# Fitting a nanobody to a surface of mixed charge

How does a binder grip a surface where acids and bases lie among aromatic rings and small nonpolar side chains? Covering a charged group costs it some of its water, so the binder has to offer something in return while also matching the local shape. This is the problem posed by a site of strands, loops and helix on a CRISPR type III-associated protein from Megamonas.

Target sequence: MGIYKIKIIAKSSLLLATNKSDITIDTQVIHDRYGMPYFPAKRFKGLLYESALEMAEISQEKWITIKEIDELFGISDSESNIRMENFYLPNYEQMCKDWQYLNNQYKGIFTKQSVLELYTDIRFQTAIDKETGTAKSTSLYNMQVIDQGTEFEGAIELVKDTDENLLILILALKNLRFVGAKRNRGYGEIYCKWENNEDRYNEVLNKLKNRVI

Starting nanobody: QVKLEESGGGSVQTGGSLRLTCAASGRTDSIFAMGWFRQAPGKEREFVSGIRLIIGDTGYADSVKGRFTISRDNAKNTVDLQMNSLKPEDTAIYYCAANENGHLARDEDEYDYWGQGTQVTVSS

Modelled complex:
């Protein structure tokens, strides 16, 4: 098995909310019990799966195939060969200790909500009246977003660390540049930085470039 | 539904060593941290050590740093606690714990699954 350390860097403000319906109500950023935002493993795994499928389509399955991707991600009743934890802020364990201490020492000041406000900002939107094509006179929505420049750290485990599985992960991470609807291009830009095993990364990528096989 | 089963407890003299093992079974793909708590008679349960199962980061209570070592075997779904230089104050019931969020919290309420415990006794 192989362990790959990844850093997710917010290149623009991120909306990582739990609401998946059409957005006409206030939304809040996903956060832990201390108030710190994090990138949920299930959300990131889903984004990687979609990104891998895009790469299969772009290459007309010549680089990687949908069958290989589905096997890696545990689709079609196969056991998943990819595991990942939630991605947390840098120095997460120490930060948890620090926020817990401050919450205990200064009750009512360093609450979950007040801590979350240190990592986020509020954006306002106006709903459009479909009958008139103009903004509704009193409709104003709040969206909470994670600040640009925020970094999340975590690891991805390949249970079967084959060249084929690693190539899927490499291409999916290289292609994954946005979180959320692409029509909101002012939000959700990310960069997934590979933090270890650079030699293994280059070896596998070079095999793709070589068409000897 | 994750089940945790501790083994390796027992009695040892001061300065001795013991190795505890926690085996996880069931939905083990849903857990991302495992660790050890202990409870001495008349005291509250306290954090001893933990490990994040994917990234491999470890944490230790100050009272055991340098004497205890936690390690994992993800292929076997086990976590071991090697306890060296044991002292009478290490006498306690040792509980394996696991969580789904991957955090090495000191608070027991952040752990979703618990073993039944194994007794460790260190005699003078």
């Amino acid at each position: 098995m192989g362990i790959y350390k990844i850093k997710i860097i917010a290149k623009s403000s991120l909306l990582l909310a739990t609401n998946k319906s059409d957005i006409t109500i206030d939304t809040q950023v996903i956060h832990d019990r201390y108030g710190m935002p994090y990138f949920p493993a299930k959300r990131f795994k889903g984004l990687l799966y979609e990104s891998a499928l895009e790469m299969a389509e772009i290459s007309q399955e010549k680089w990687i195939t949908i069958k290989e991707i589905d096997e890696l991600f545990g689709i079609s009743d196969s056991e998943s060969n990819i595991r990942m934890e939630n991605f947390y802020l840098p120095n997460y364990e120490q930060m948890c200790k620090d926020w817990q201490y401050l919450n205990n020492q200064y009750k009512g000041i360093f609450t979950k909500q007040s801590v979350l406000e240190l990592y986020t900002d509020i954006r306002f939107q106006t709903a459009i009246d479909k009958e008139t094509g103009t903004a509704k006179s009193t409709s104003l929505y709040n969206m909470q977003v994670i600040d640009q420049g925020t970094e999340f750290e975590g690891a991805i485990e390949l249970v079967k660390d084959t060249d084929e599985n690693l190539l899927i992960l490499i291409l999916a991470l290289k292609n994954l540049r946005f979180v959320g609807a692409k029509r909101n291009r002012g939000y959700g830009e990310i960069y997934c930085k590979w933090e270890n095993n650079e030699d293994r990364y280059n070896e596998v990528l070079n095999k793709l470039k070589n068409r000897v096989i | 539904q994750v089940k945790l089963e501790e083994s390796g407890g027992g009695s040892v003299q001061t300065g001795g060593s013991l190795r505890l093992t926690c085996a996880a079974s069931g939905r083990t793909d849903s857990i991302f941290a495992m660790g050890w708590f202990r409870q001495a008679p008349g005291k509250e349960r306290e954090f001893v050590s933990g490990i994040r199962l994917i990234i491999g980061d470890t944490g230790y209570a100050d009272s055991v740093k340098g004497r205890f070592t936690i390690s994992r075997d993800n292929a076997k779904n086990t976590v071991d606690l090697q306890m060296n230089s044991l002292k009478p104050e290490d006498t306690a019931i040792y509980y394996c714990a696991a969580n789904e969020n991957g955090h090495l919290a000191r608070d027991e309420d952040e752990y979703d699954y618990w073993g039944q415990g194994t007794q460790v006794t260190v005699s003078s």

All structures and binding outcomes here are computed predictions, with no assay behind them. Numbering runs sequentially along each chain, without an antibody scheme. Residues belong to the nanobody unless marked as the target's. Each design mutates the incumbent, the best design so far, and is compared with it.

## 1. D107→W

In CDR3, D107→W is predicted to impair binding. The aspartate hydrogen-bonds to Q100 on the target's helix, whereas tryptophan only rests against it. The added bulk seems a poor trade for that polar bond, and the starting design stays.

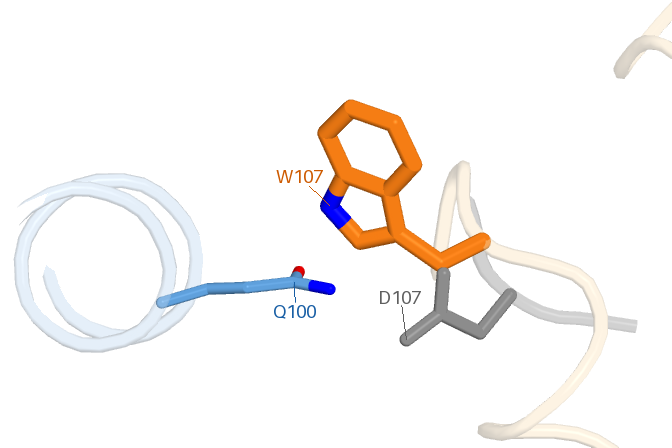
D107→W beside target Q100, with the old side chain in gray, the new one in orange and target residues in blue. Dashes in these pictures mark polar contacts in a single prediction; only those that persist from model to model count as bonds in the text.

## 2. R106→T

Predicted binding also weakens with R106→T in CDR3. Removing a positive charge near target K97 sounds helpful, but threonine finds no lasting partner, and D109 loses its salt bridge to target R33. Relieving repulsion is apparently not enough. The mutation is dropped.

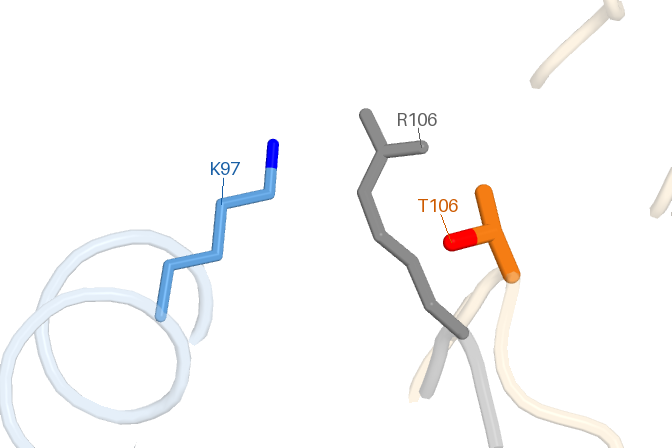
R106→T near target K97.

## 3. R52→L, N101→S, L104→V

Together, R52→L in CDR2 and N101→S and L104→V in CDR3 are predicted to impair binding severely. In the incumbent, R52 pairs with target E85, while N101 and L104 make backbone hydrogen bonds to target Y88 and E93, respectively. The variant has no reliable docked structure, and this design cannot say which mutation is responsible. None is kept.

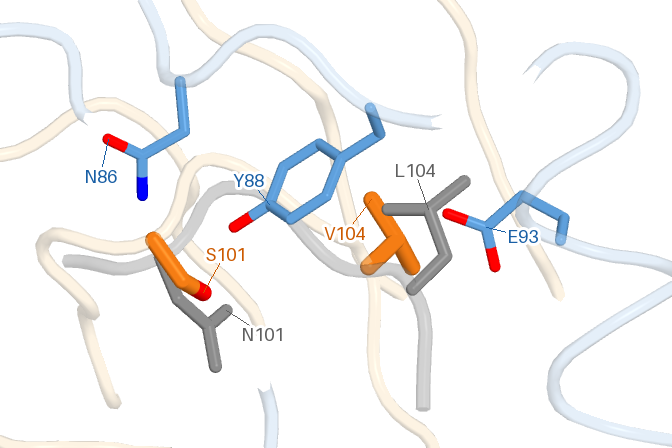
N101→S and L104→V with target N86, Y88 and E93.

## 4. I31→Y, D109→F, E110→D

Combining I31→Y in CDR1 with D109→F and E110→D in CDR3 is predicted to impair binding. Position 31 keeps its backbone hydrogen bond to target R83. F109, however, gives up the salt bridge to target R33, and the shorter D110 still pairs with that arginine but loses the hydrogen bond to target Y34. Either loss could matter, and the incumbent stands.

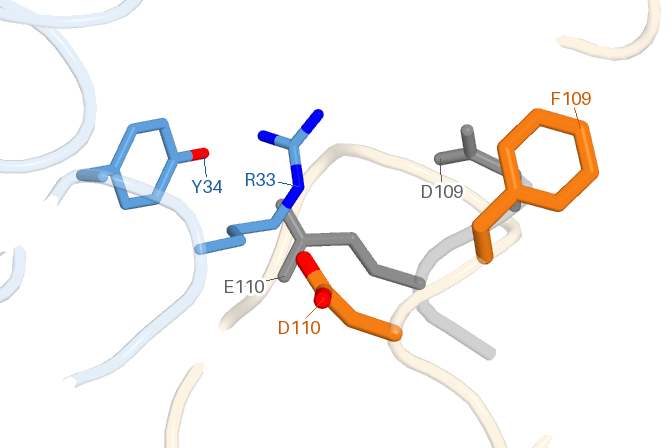
E110→D and D109→F beside target R33 and Y34.

## 5. E110→Y

On its own, E110→Y brings a steep fall in predicted binding and is rejected. Glutamate forms a salt bridge with target R33 and hydrogen-bonds to target Y34. With tyrosine, the model cannot place the nanobody convincingly, which suggests that this loop needs the charge, lacks room for a ring, or both.

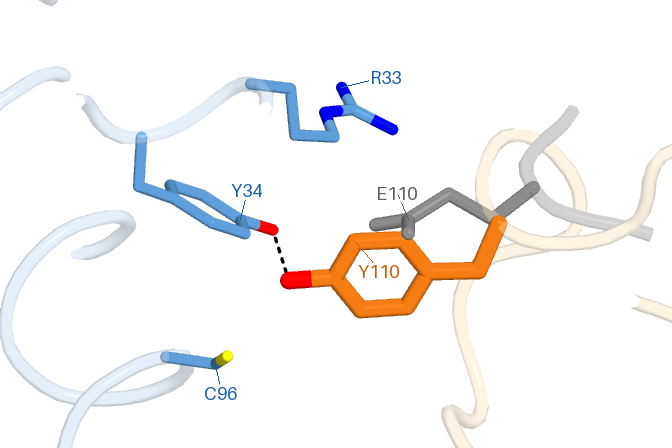
E110→Y with target R33, Y34 and C96.

## 6. R52→N

R52→N is predicted to impair binding greatly, and it too is discarded. Short, neutral asparagine cannot reproduce the salt bridge to target E85, and no dependable binding mode emerges. Losing this arginine may therefore be enough to explain design 3.

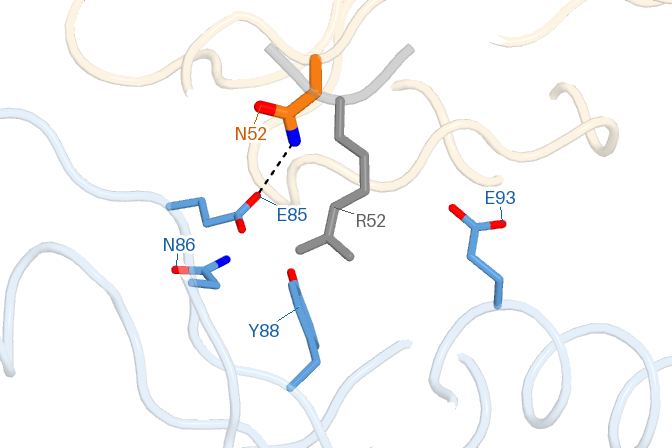
R52→N with target E85, N86, Y88 and E93.

## 7. D29→F, I55→L

Pairing D29→F in CDR1 with I55→L in CDR2 lowers predicted binding. Where aspartate grazes target R83, phenylalanine lies against it and target S80. L55 keeps target A155 but exchanges target E85 for K5, and D107 gains a salt bridge to target R33. These contacts do not readily explain the decline. The incumbent is unchanged.

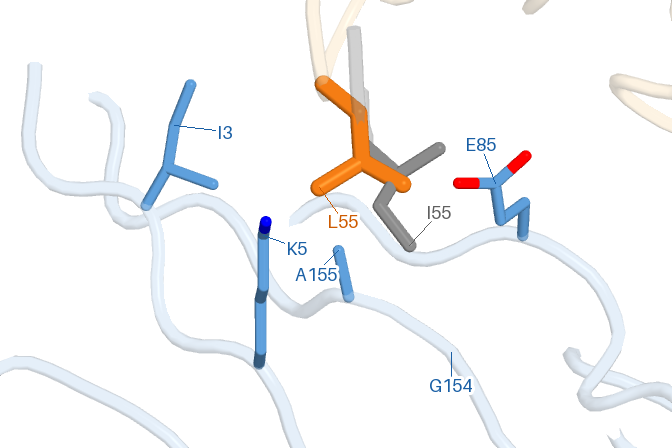
I55→L among target I3, K5, E85, G154 and A155.

## 8. L104→V

Made alone, L104→V is predicted to improve binding and gives a new incumbent. Valine preserves both the packing and the backbone hydrogen bond with target E93. Elsewhere, I55 gains contact with target G154 and framework N74 leaves target M1. A subtle adjustment of fit is plausible, though the contacts offer no clear cause.

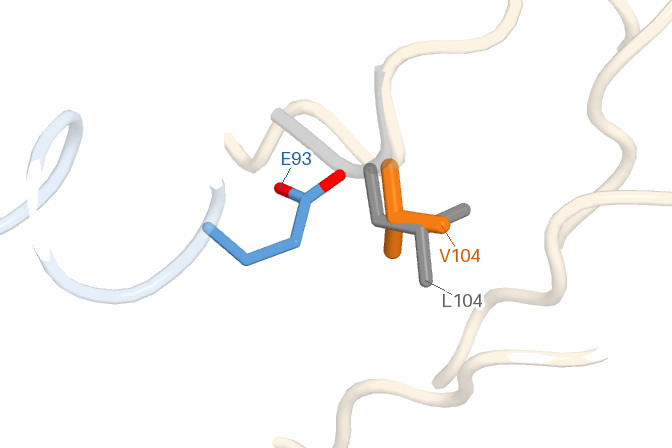
L104→V against target E93.

## 9. F32→L, V104→F, R106→P

F32→L in CDR1, with V104→F and R106→P in CDR3, is predicted to improve binding further, and all three are carried forward. L32 moves from target M84 and E85 to R83. F104 still leans on target E93, without the backbone bond. Proline removes the like charge near target K97 and nestles against the target's helix at C96 and Q100.

R52 now also pairs with target E93, N101 bonds backbone to backbone with target N86, and I54 shifts toward target I3. The interface adjusts broadly, so credit belongs to the set.

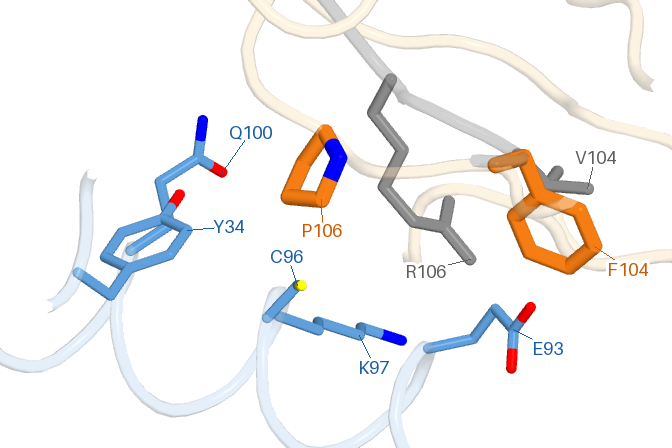
R106→P and V104→F with target Y34, E93, C96, K97 and Q100.

## 10. I31→Q, I54→F, D107→N

Predicted binding drops sharply with I31→Q, I54→F and D107→N, so all are dropped. In the incumbent, I31 only brushes target R83, CDR2's I54 sits on target strand residues I3 and E157, and D107 has a salt bridge to target R33 and a hydrogen bond to target Y34. Crowding at 54 or lost charge at 107 could contribute, but the modelled complex is too uncertain to tell.

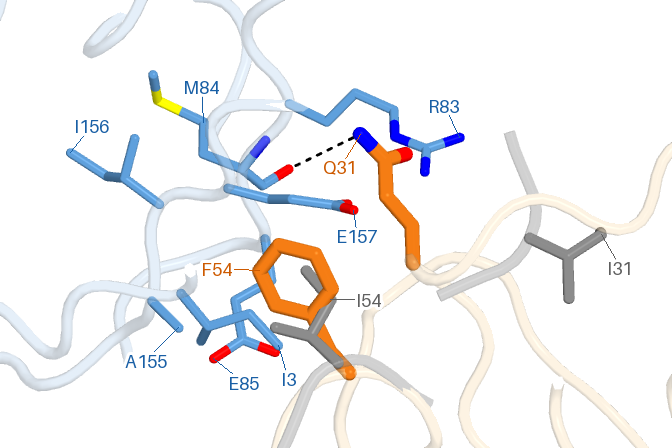
I54→F and I31→Q with target I3, R83, E85, A155 and E157.

## 11. P106→N

The single mutation P106→N is predicted to impair binding badly. Asparagine only skims target K97 and Q100. Also gone are A105's packing on target C96, R52's salt bridge to target E93 and framework D62's to target K97. Proline stays: its rigid ring probably holds CDR3 against the helix in a way arginine, threonine and asparagine do not.

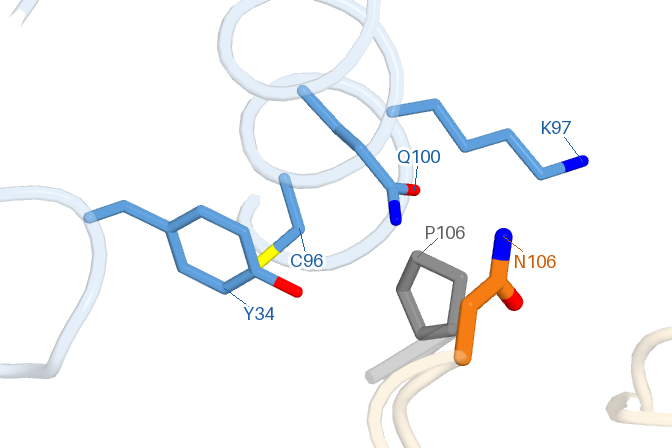
P106→N beside target Y34, C96, K97 and Q100.

## 12. I54→D, D107→N

I54→D with D107→N causes a large predicted loss of binding and is set aside. No trustworthy pose remains. Aspartate would put a negative charge beside the target's nonpolar I3 and acidic E157, while N107 cannot form the salt bridge to target R33. Both are reasonable suspects.

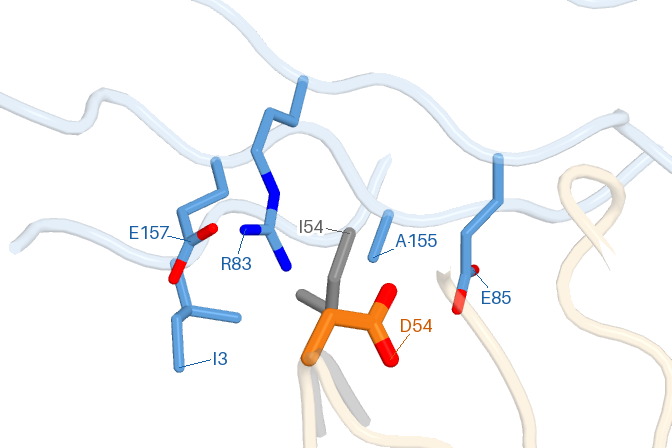
I54→D, laid onto the incumbent's pose, with target I3, R83, E85, A155 and E157.

## 13. D29→L, R52→I, F104→L

The combination of D29→L, R52→I and F104→L is predicted to impair binding heavily, and the incumbent holds. D29 hardly meets target R83 and F104 rests on target E93, but R52 forms salt bridges with target E85 and E93. The variant's placement is unresolved, as with the earlier replacements of R52, making the lost arginine the likeliest cause.

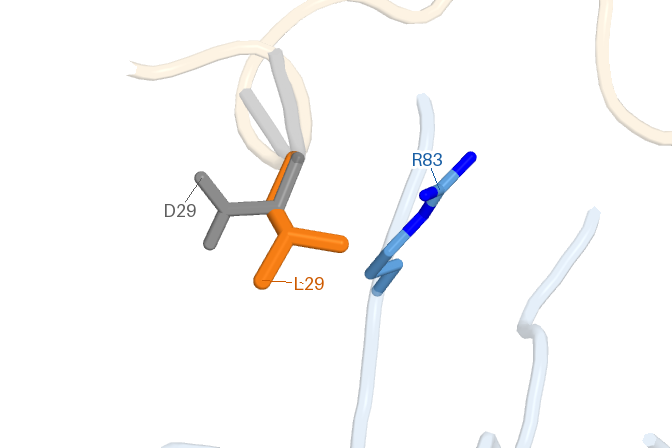
D29→L, laid onto the incumbent's pose, near target R83.

## 14. L32→E, D107→N, E110→W

With L32→E, D107→N and E110→W, predicted binding is far weaker, and nothing carries forward. L32's packing partner is target R83, while D107 and E110 both lie against target R33. The variant does not dock convincingly. Stripping acids from around R33 and adding a bulky ring echoes design 5, although no mutation is isolated here.

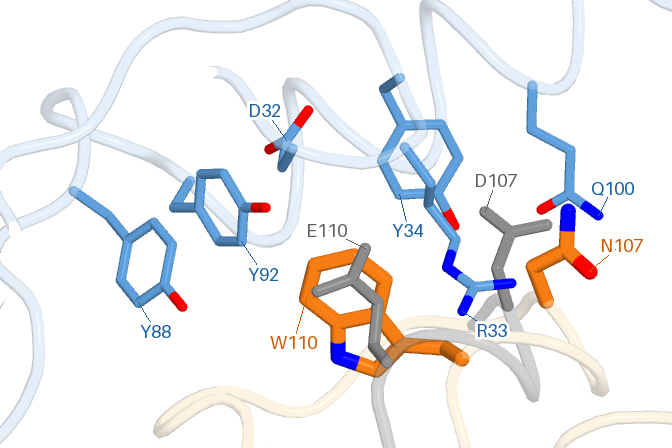
D107→N and E110→W with target R33, Y34, Y88, Y92 and Q100.

## 15. N101→F, G102→N, F104→N

Rewriting CDR3 with N101→F, G102→N and F104→N is predicted to impair binding markedly. N102 reaches further than glycine, contacting target E85, N86 and Y88. But F101 loses the backbone pairing with target N86, N104 scarcely reaches target E93, and the nanobody shifts, breaking D62's salt bridge to target K97. The new contacts seem unable to repay those losses, so the incumbent remains.

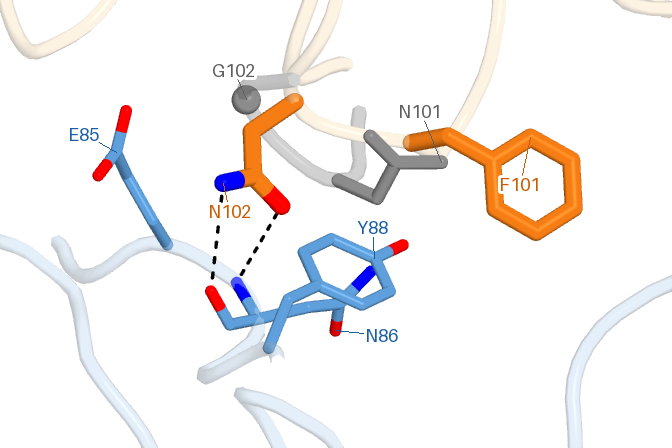
N101→F and G102→N along target E85, N86 and Y88.

## 16. D29→F, D107→H

D29→F together with D107→H is predicted to improve binding, and this design becomes the incumbent. F29 spreads over target S80, R83 and V159 and adds a backbone hydrogen bond to that arginine. H107 replaces the salt bridge to target R33 with a hydrogen bond, keeps the packing there, and makes a backbone hydrogen bond with target Y34.

Position 107 thus seems able to do without a negative charge. D29→F also appears in design 7, where predicted binding falls, so its value may depend on the surrounding mutations.

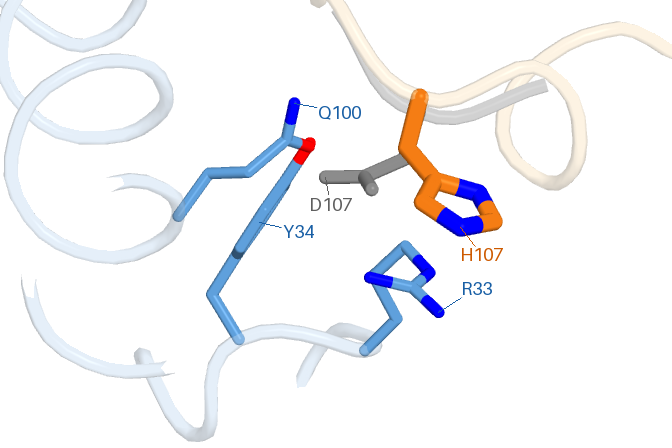
D107→H with target R33, Y34 and Q100.

## 17. L32→P, E110→D

L32→P plus E110→D is predicted to impair binding, and neither is kept. D110 adds a salt bridge to target R33, but P32 retains only target E85, letting go of R83. I54 also leaves target I3 and E157. The lost packing along the strands plausibly outweighs the new charge pair.

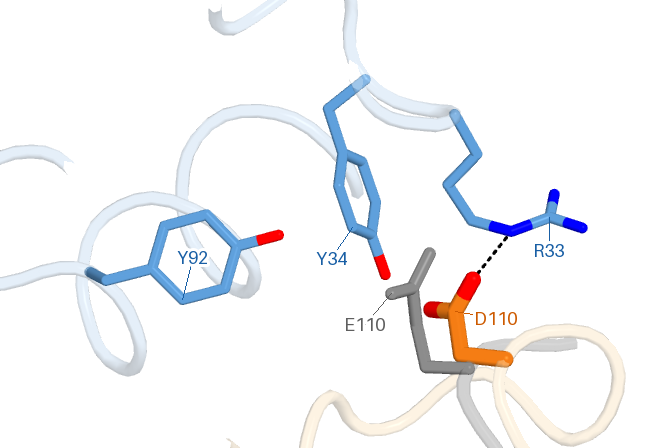
E110→D with target R33, Y34 and Y92.

## What the predictions favor

The best design overall is design 16, which carries D29→F, F32→L, L104→F, R106→P and D107→H. It is predicted to bind far better than the starting nanobody, with a confidently modelled interface.

Final sequence: QVKLEESGGGSVQTGGSLRLTCAASGRTFSILAMGWFRQAPGKEREFVSGIRLIIGDTGYADSVKGRFTISRDNAKNTVDLQMNSLKPEDTAIYYCAANENGHFAPHEDEYDYWGQGTQVTVSS

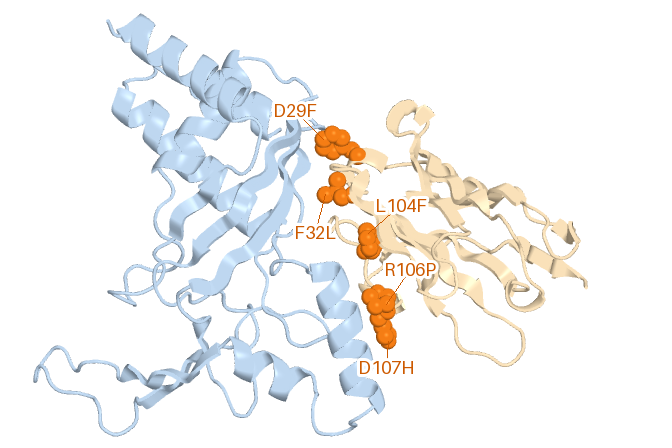
The whole final complex, with the target in pale blue, the nanobody in pale orange and side chains that differ from the start as orange spheres.

The predictions favor a long, positive side chain at 52 to meet target E85 and E93, and a rigid proline at 106 against target C96 and Q100. Between these positions, N101 and H103 hydrogen-bond to the backbone of target N86, and a hydrophobic residue at 104 covers target E93. Framework D62 answers target K97.

Around target R33, the favored arrangement is a hydrogen-bonding H107 with acidic D109 and E110. Along the strands it is nonpolar packing, with F29 and L32 on target R83, I54 on target I3 and A155, and I55 on target K5. Support for these strand-facing choices comes only from combined mutations.

The clearest things to avoid are a neutral residue at 52, a flexible polar one at 106, and a large aromatic at 110 or tryptophan at 107. On this surface, an extra contact does little for predicted binding if it comes at the cost of the existing fit.